Engineer: The target is a bacterial carboxymuconolactone decarboxylase, with this sequence: MSISNAFLTFAKEAPQQQSAWSELVERLDIASALDKKTQALAYLAVLAAARLVGGIPFHVKQAKELGATRDEIIGSILVGLPAVGNAVIQALPAALSAFDEE

The starting minibinder is: SSPEQEAIAEEMRRRFLRIIRDQLEKDAENGLIGEDEVEENFEVIKKIVAQLMQRALKAGDVDRFANSLRQLAKQLFSDQ

Folding the sequences together gives this model.
């Protein structure tokens, strides 16, 4: 695990855009009707569908801290299966490895 | 914001920044960044955290700060 060089470059080179992004994220979080656990599971579904596997372990651990069960992680990863197919299946090993890790 | 909320937020800030500095030092030890970049990168993140804290305290809502730090951690650690 390491601190994102892409994020640091973004913050250094485009501080106004990073500030705007930070405020957008805060305002979306305030406006959201989803509880924290539901939002974490929904975010995992987006990561799986978008093939953003590198972020999956961190967000699985976050969802687990919010009380998500192993089966809820599986369900979240696979909810996009009818829409995008095999892409979400490929996220299962990373997700379950992160959940099972102590 | 109240003095109690300011104290809680300051503790959150200190704990978060300790995690960040420890990770930056580990990244330098592992050759992912130069030793001379640790302080520069830490100051960038510290400035962002200060902005998040200021907004939360202005709103009188220390839970907002906790949520903002959680969202920042997602961005900082999701590139793995």
């Amino acid at each position: 695990m390491s601190i994102s060089n892409a994020f640091l470059t973004f913050a250094k080179e485009a501080p106004q855009q990073q500030s705007a992004w930070s405020e957008l994220v805060e305002r979306l979080d305030i406006a959201s009707a989803l509880d924290k656990k539901t939002q974490a599971l929904a975010y995992l579904a987006v990561l799986a569908a978008a093939r953003l596997v590198g972020g999956i372990p961190f967000h699985v651990k976050q969802a687990k801290e919010l009380g998500a069960t192993r089966d809820e992680i599986i369900g979240s990863i696979l909810v996009g299966l009818p829409a995008v197919g095999n892409a979400v299946i490929q996220a299962l090993p990373a997700a379950l490895s992160a959940f099972d890790e102590e | 914001s109240s003095p109690e909320q300011e104290a809680i937020a300051e503790e959150m800030r200190r704990r978060f920044l300790r995690i960040i500095r420890d990770q930056l030092e580990k990244d330098a030890e592992n050759g992912l960044i130069g030793e001379d970049e640790v302080e520069e990168n830490f100051e960038v993140i510290k400035k962002i955290v200060a902005q998040l804290m200021q907004r939360a305290l202005k709103a009188g809502d220390v839970d907002r700060f906790a949520n903002s730090l959680r969202q920042l951690a997602k961005q900082l650690f999701s590139d793995q």

Analyst: All structures and binding effects here are computed predictions, with no experimental measurements behind them.

Engineer: The first mutant pairs p.Arg55Tyr with p.Arg70Ile. In helix 2, Arg55 hydrogen-bonds to target Ser22 and forms a salt bridge with Glu26. In helix 3, Arg70 touches target Gln62, near the like-charged Lys36. What happens?

Analyst: It is far inferior by the score, and no reliable pose emerges. Losing the salt bridge may contribute, but either substitution could be responsible.

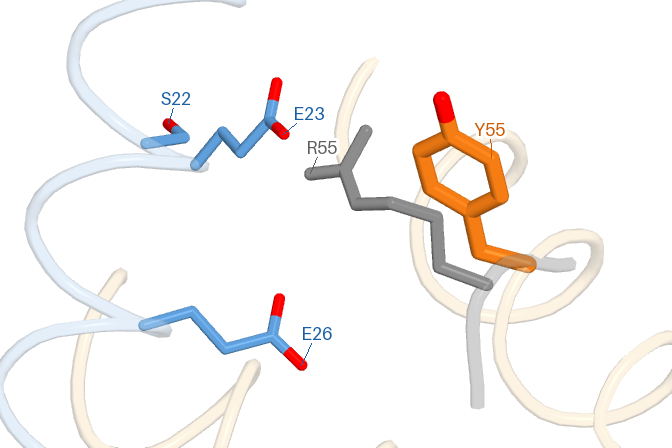
The binder's p.Arg55Tyr beside target Ser22, Glu23 and Glu26, with the old side chain gray, the new one orange and target residues blue. The close-ups each come from a single predicted structure, whose polar contacts are dashed; some don't hold up in repeat predictions, and the text doesn't count them.

Engineer: What about p.Leu72Met with p.Gln80Met? Leu72 in helix 3 rests on target Phe7, while the terminal Gln80 only grazes target Gly54.

Analyst: The score is essentially unchanged, so the parent, our running best, stays. Met72 keeps the Phe7 contact. Met80 reaches target Leu47, Leu52 and Gly54, and its backbone bonds to Tyr43. Contacts from a flexible end may be worth little.

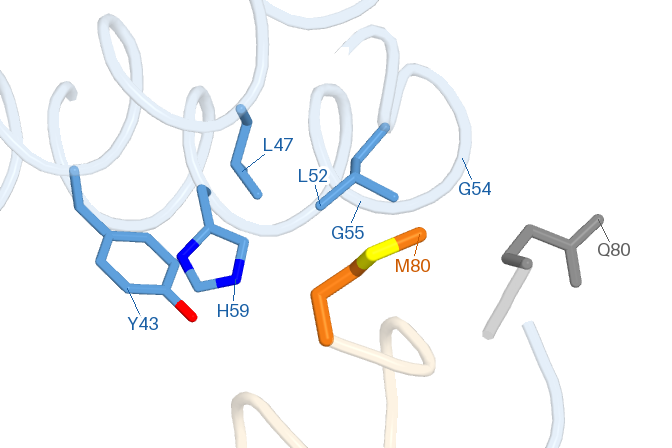
Target Tyr43, Leu47, Leu52 and Gly54 around p.Gln80Met, with the old binder overlaid on the new pose.

Engineer: Next come p.Leu52Arg and p.Phe77Leu. The binder's Leu52 in helix 2 skims target Ser22 and Glu26; Phe77 in helix 3 lies against target Met1, Ile3 and Phe58.

Analyst: This mutant is inferior by the score. Arg52 bonds to Ser22, but binder Arg55 loses that bond, and the smaller Leu77 no longer reaches Ile3. Poorer hydrophobic filling is one possible cause.

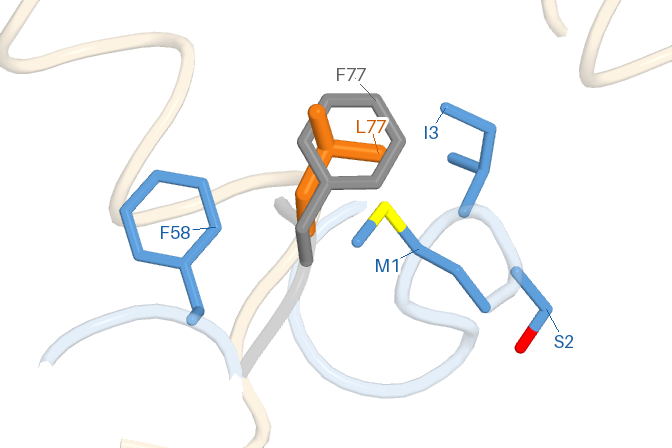
The site of p.Phe77Leu, with target Met1, Ile3 and Phe58.

Engineer: And p.Gln51Glu with p.Leu76Gln? Gln51 in helix 2 brushes target Ser19. Leu76 in helix 3 touches target Phe7 and makes a backbone-to-backbone hydrogen bond with Ser4.

Analyst: It scores about level with the parent, which stays. Glu51 gains a hydrogen bond to Ser19, and Gln76 keeps the leucine's contacts. A backbone bond needs no particular side chain, which may explain the tolerance.

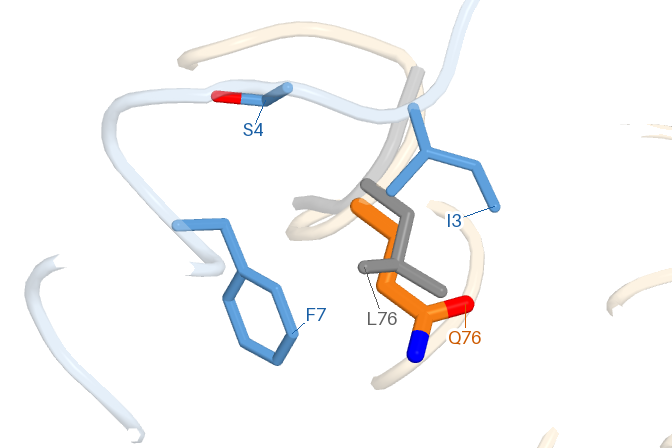
Target Ile3, Ser4 and Phe7 next to p.Leu76Gln.

Engineer: In helix 1, Ile20 and Leu24 both press on target Ile3. How do p.Ile20Glu and p.Leu24Asn fare?

Analyst: By the score, the pair is inferior. Both polar replacements make only glancing contact with Ile3, which suggests that this hydrophobic side chain prefers nonpolar neighbours.

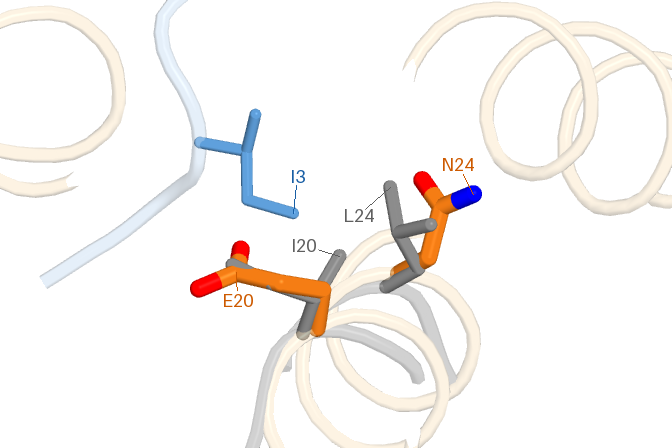
Both p.Ile20Glu and p.Leu24Asn beside target Ile3.

Engineer: Suppose p.Leu24Arg comes with p.Asp27Leu. Leu24 covers target Ile3, and Asp27, also in helix 1, touches target Ser2 and bonds to the Ile3 backbone.

Analyst: The result is far inferior by the score, with no dependable pose. Putting charge beside a hydrophobic residue while removing a backbone's hydrogen-bond partner probably unsettles the hold on the target's N-terminus.

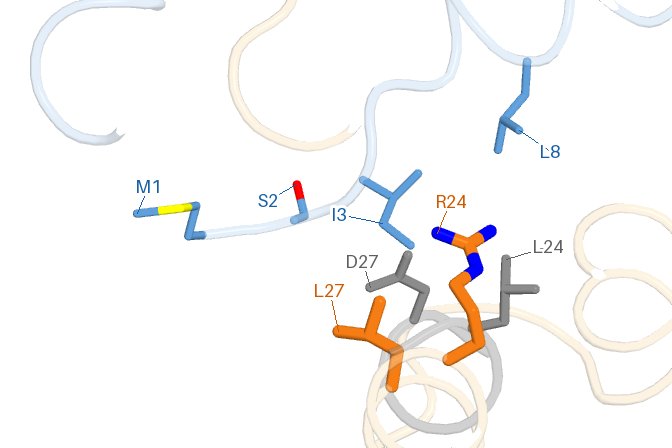
Target Met1, Ser2, Ile3 and Leu8 near p.Leu24Arg and p.Asp27Leu.

Engineer: Now p.Asp27Leu, at that same Ser2 and Ile3 contact, joins p.Lys74Gln. Lys74 in helix 3 lies against target Phe58 and His59.

Analyst: That is inferior by the score. Leu27 cannot make the aspartate's hydrogen bond and hardly meets Ile3, while Gln74 trades Phe58 for target Tyr43. Both mutants carrying Leu27 decline, making the lost bond a reasonable suspect.

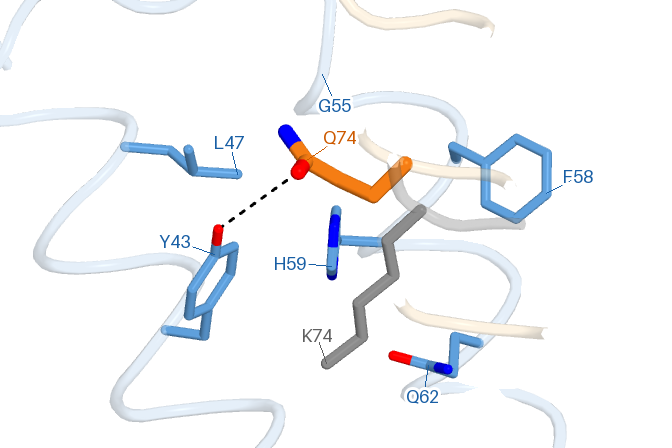
The site of p.Lys74Gln, with target Tyr43, Phe58 and His59.

Engineer: What if p.Arg55Tyr accompanies p.Leu76Gln? The old residues meet target Ser22 and Glu26, and target Ser4 and Phe7, respectively.

Analyst: By the score it is far inferior, and the model finds no trustworthy pose. Gln76 is tolerated in an earlier mutant, so suspicion falls on Tyr55, which is bulky and cannot pair charges with Glu26.

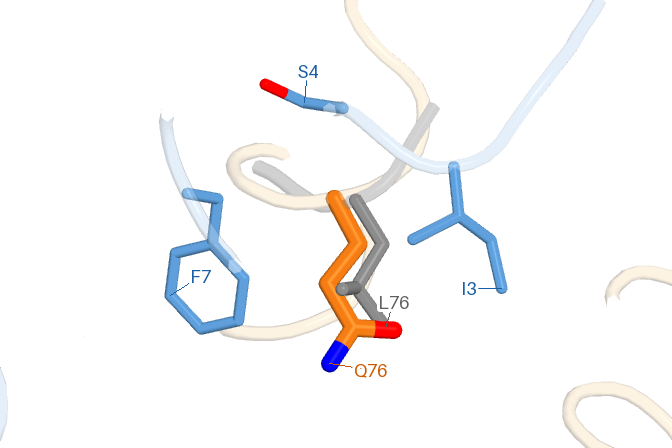
A view of p.Leu76Gln with target Ile3, Ser4 and Phe7.

Engineer: Take p.Gln71Tyr and p.Lys74Thr, both in helix 3. Gln71 touches target Val25, and Lys74 touches target Phe58 and His59.

Analyst: This mutant is superior by the score and becomes the parent. Tyr71 spreads across target Val25, Asp29, Tyr43 and His59 and hydrogen-bonds to Gln39. Thr74 bonds to His59, and binder Arg70 no longer sits near target Lys36. Broader packing and less repulsion may both help, though neither substitution is isolated.

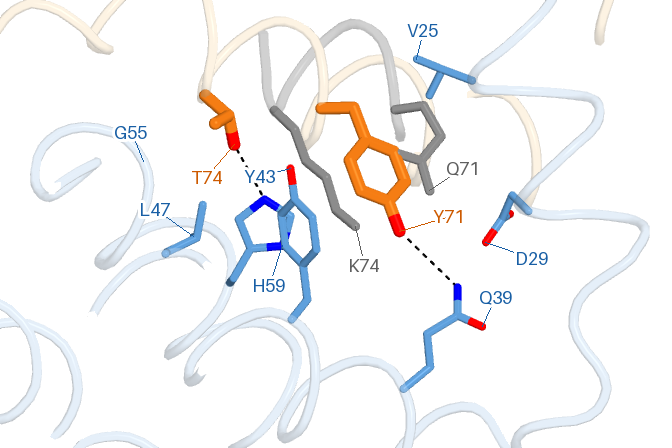
Target Val25, Asp29, Gln39, Tyr43 and His59 around p.Gln71Tyr and p.Lys74Thr.

Engineer: On that parent, how about p.Glu40Arg with p.Arg64His? Glu40 in helix 2 forms a salt bridge with target Lys12; Arg64 in helix 3 rests on target Ile30.

Analyst: It comes out inferior by the score. His64 keeps Ile30, adds target Glu26 and bonds to Asp29, but Arg40 has no lasting contact. Reversing the charge opposite Lys12 plausibly outweighs those additions.

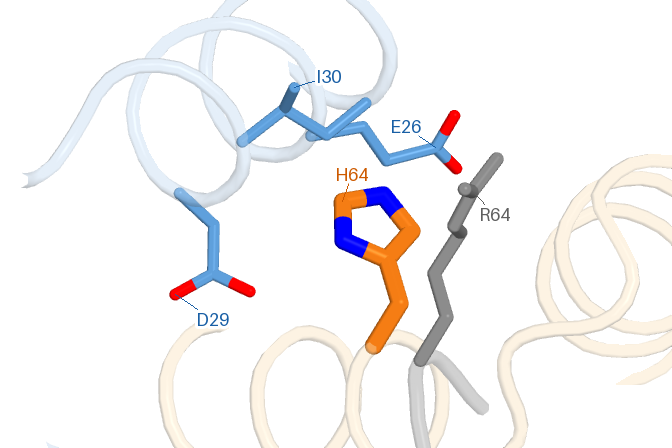
The site of p.Arg64His, with target Glu26, Asp29 and Ile30.

Engineer: Then consider p.Asn41Tyr and p.Gln80Val. Asn41 in helix 2 touches target Leu8 and bonds to Lys12. Gln80 now touches target Met1 and bonds to Ser2.

Analyst: The score hardly moves, and the parent stands. Tyr41 retains Leu8 but loses the Lys12 bond. Val80 shifts to target Leu47 and Leu52, with backbone bonds to Tyr43 and His59. Gains and losses may cancel.

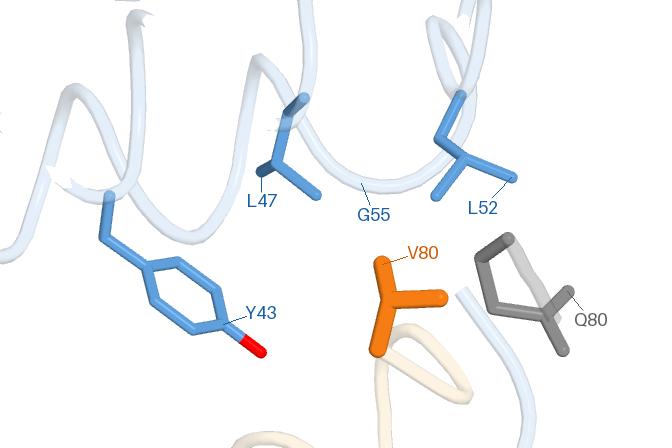
Target Tyr43, Leu47 and Leu52 around p.Gln80Val, with the old binder overlaid on the new pose.

Engineer: What do p.Ile48Val and p.Gln51Asp do in helix 2? Ile48 sits against target Phe7 and Gln18, whereas Gln51 has no consistent partner.

Analyst: They give a mutant inferior by the score. Val48 keeps the same partners, Asp51 grazes target Ser19 and Ser22, and binder Asp79 lets go of target Ser4. Valine may fill the space less well, but the contacts don't settle the cause.

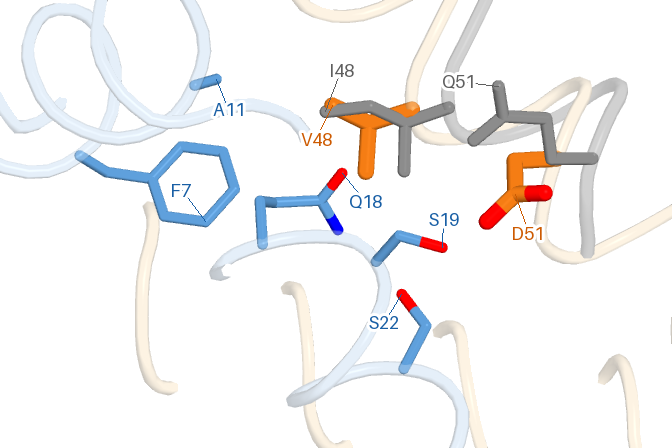
Both p.Ile48Val and p.Gln51Asp near target Phe7, Gln18, Ser19 and Ser22.

Engineer: Next are p.Arg55Lys and p.Arg70Lys. Arg55 pairs with target Glu26. Arg70 now lies on target Phe58 and Gln62, bonds to Gln62, and bonds through its backbone to His59.

Analyst: Although the charges are preserved, this is inferior by the score. Lys55 loses the salt bridge, and Lys70 loses Phe58 and the Gln62 bond. Arginine's reach and flat, hydrogen-bonding tip probably matter beyond its charge.

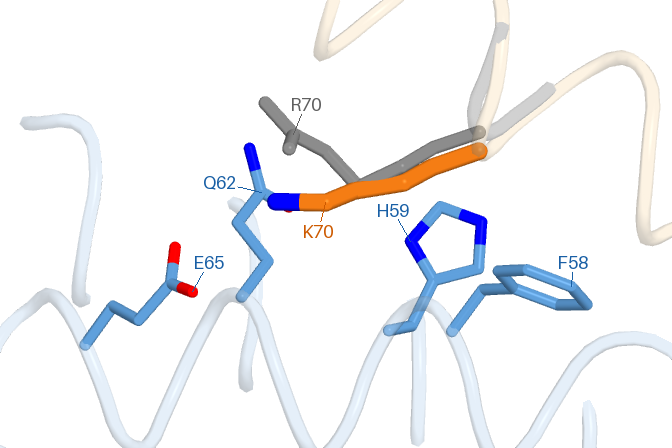
Target Phe58, His59, Gln62 and Glu65 beside p.Arg70Lys.

Engineer: And p.Arg64Lys with p.Arg70Trp? Arg64 touches target Ile30, and Arg70 meets target Phe58, His59 and Gln62.

Analyst: The score puts it far inferior to the parent. Lys64 moves to target Glu26, Trp70 touches only Gln62, and binder Tyr71 loses target Tyr43 and His59. The bulky ring may disturb how helix 3 seats, though Lys64 could contribute.

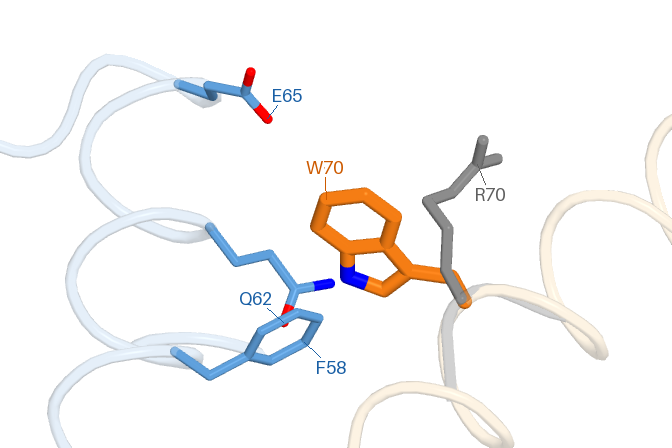
Target Phe58, Gln62 and Glu65 near p.Arg70Trp, with the old binder overlaid on the new pose.

Engineer: How does p.Leu52Met fare with p.Arg70Glu? Binder Leu52 just brushes target Ser22 and Glu26, while Arg70 has those Phe58, His59 and Gln62 contacts.

Analyst: This one is far inferior by the score. Both new residues keep the old contacts, and binder Phe77 loses target Phe58, which hardly explains so large a drop. Repulsion between Glu70 and the nearby target Glu65 is a possibility.

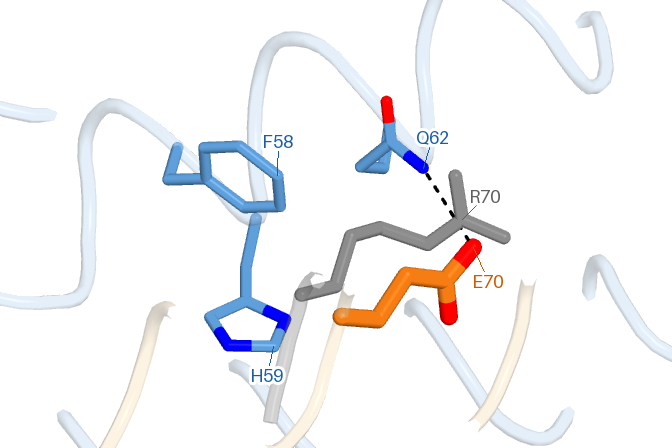
A view of p.Arg70Glu with target Phe58, His59 and Gln62.

Engineer: What about p.Gln23Leu and p.Val44Tyr? Gln23 in helix 1 lies along target Met1, Ser2 and Ile3, bonding to the Met1 backbone. Val44 in helix 2 touches target Lys12.

Analyst: Together they are far inferior by the score. Leu23 loses Ser2 and the hydrogen bond. Tyr44 still touches Lys12, but binder Glu40's salt bridge to it disappears, perhaps crowded out by the ring. Either loss could matter.

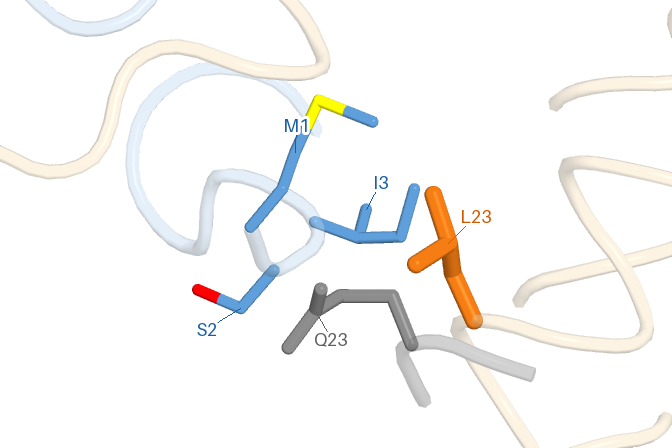
Target Met1, Ser2 and Ile3 alongside p.Gln23Leu.

Engineer: Now take p.Tyr71Arg and p.Thr74Ala. Tyr71 covers target Val25, Asp29, Tyr43 and His59 and bonds to Gln39; Thr74 bonds to target His59.

Analyst: By the score this mutant is superior, and it becomes the parent. Arg71 keeps Val25 and forms a salt bridge with Asp29. Ala74 and binder Ser78 settle against target Phe58, and binder Arg55 regains its bond to target Ser22. A charge pair plus a small neighbour may seat the helix better, though their shares are unknown.

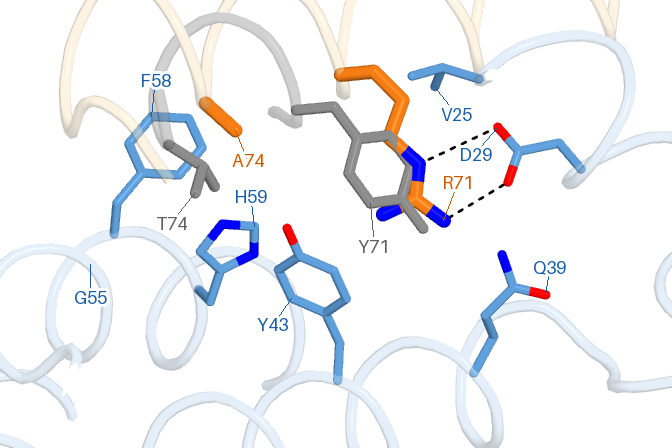
Target Val25, Asp29, Phe58 and His59 around p.Tyr71Arg and p.Thr74Ala.

Engineer: On this parent, what comes of p.Asn41Tyr with p.Phe77Leu? Asn41 meets target Leu8 and Lys12, and Phe77 meets target Met1, Ile3 and Phe58.

Analyst: The mutant is inferior by the score. Tyr41 drops the Lys12 hydrogen bond, and Leu77 again misses Ile3. Tyr41 appears earlier in a neutral mutant, whereas both Leu77 mutants decline, so the lost phenylalanine is the likelier cause.

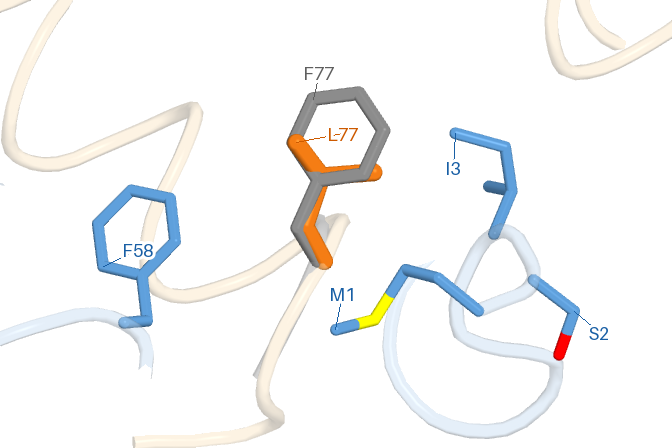
A view of p.Phe77Leu among target Met1, Ser2, Ile3 and Phe58.

Engineer: Which design is best overall?

Analyst: The current parent, which differs from the start by p.Gln71Arg and p.Lys74Ala. It is far superior to the start by the score, and its interface is predicted with confidence. Its sequence is: SSPEQEAIAEEMRRRFLRIIRDQLEKDAENGLIGEDEVEENFEVIKKIVAQLMQRALKAGDVDRFANSLRRLAAQLFSDQ

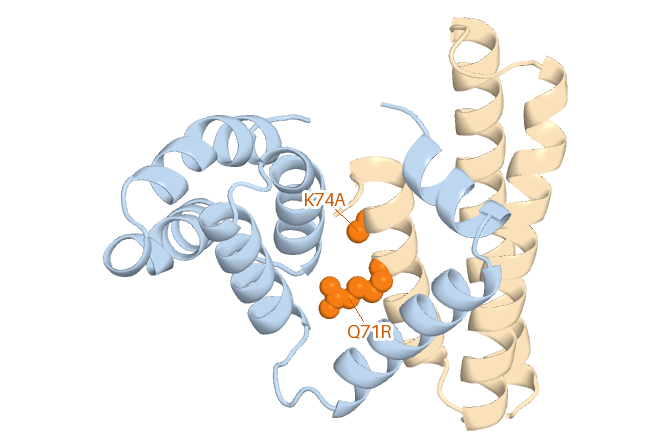
The whole final complex, with the target pale blue, the binder pale orange and side chains that differ from the start as orange spheres.

Engineer: What does this target want from a binder?

Analyst: The predictions favor hydrophobic cover for the target's Ile3, Phe7 and Phe58, supplied by binder Leu24, Ile48, Leu72 and the aromatic Phe77. Beside that cover, they favor polar Gln23 and Asp27 to bond to the target's N-terminal backbone.

They also favor matched charges: binder Glu40 opposite target Lys12, Arg55 opposite target Glu26, and Arg71 opposite target Asp29, with a small residue at binder position 74. Arginine looks best kept at binder position 70, by target Gln62, since every mutant replacing it declines. Binder positions 72, 76 and 80 appear more forgiving.

The predictions argue against polar side chains at binder positions 20 and 24, bulky rings at 44, 55 or 70, charge reversal at 40 or 70, and a smaller residue at 77. Because the substitutions come in pairs, each single-position preference remains an inference.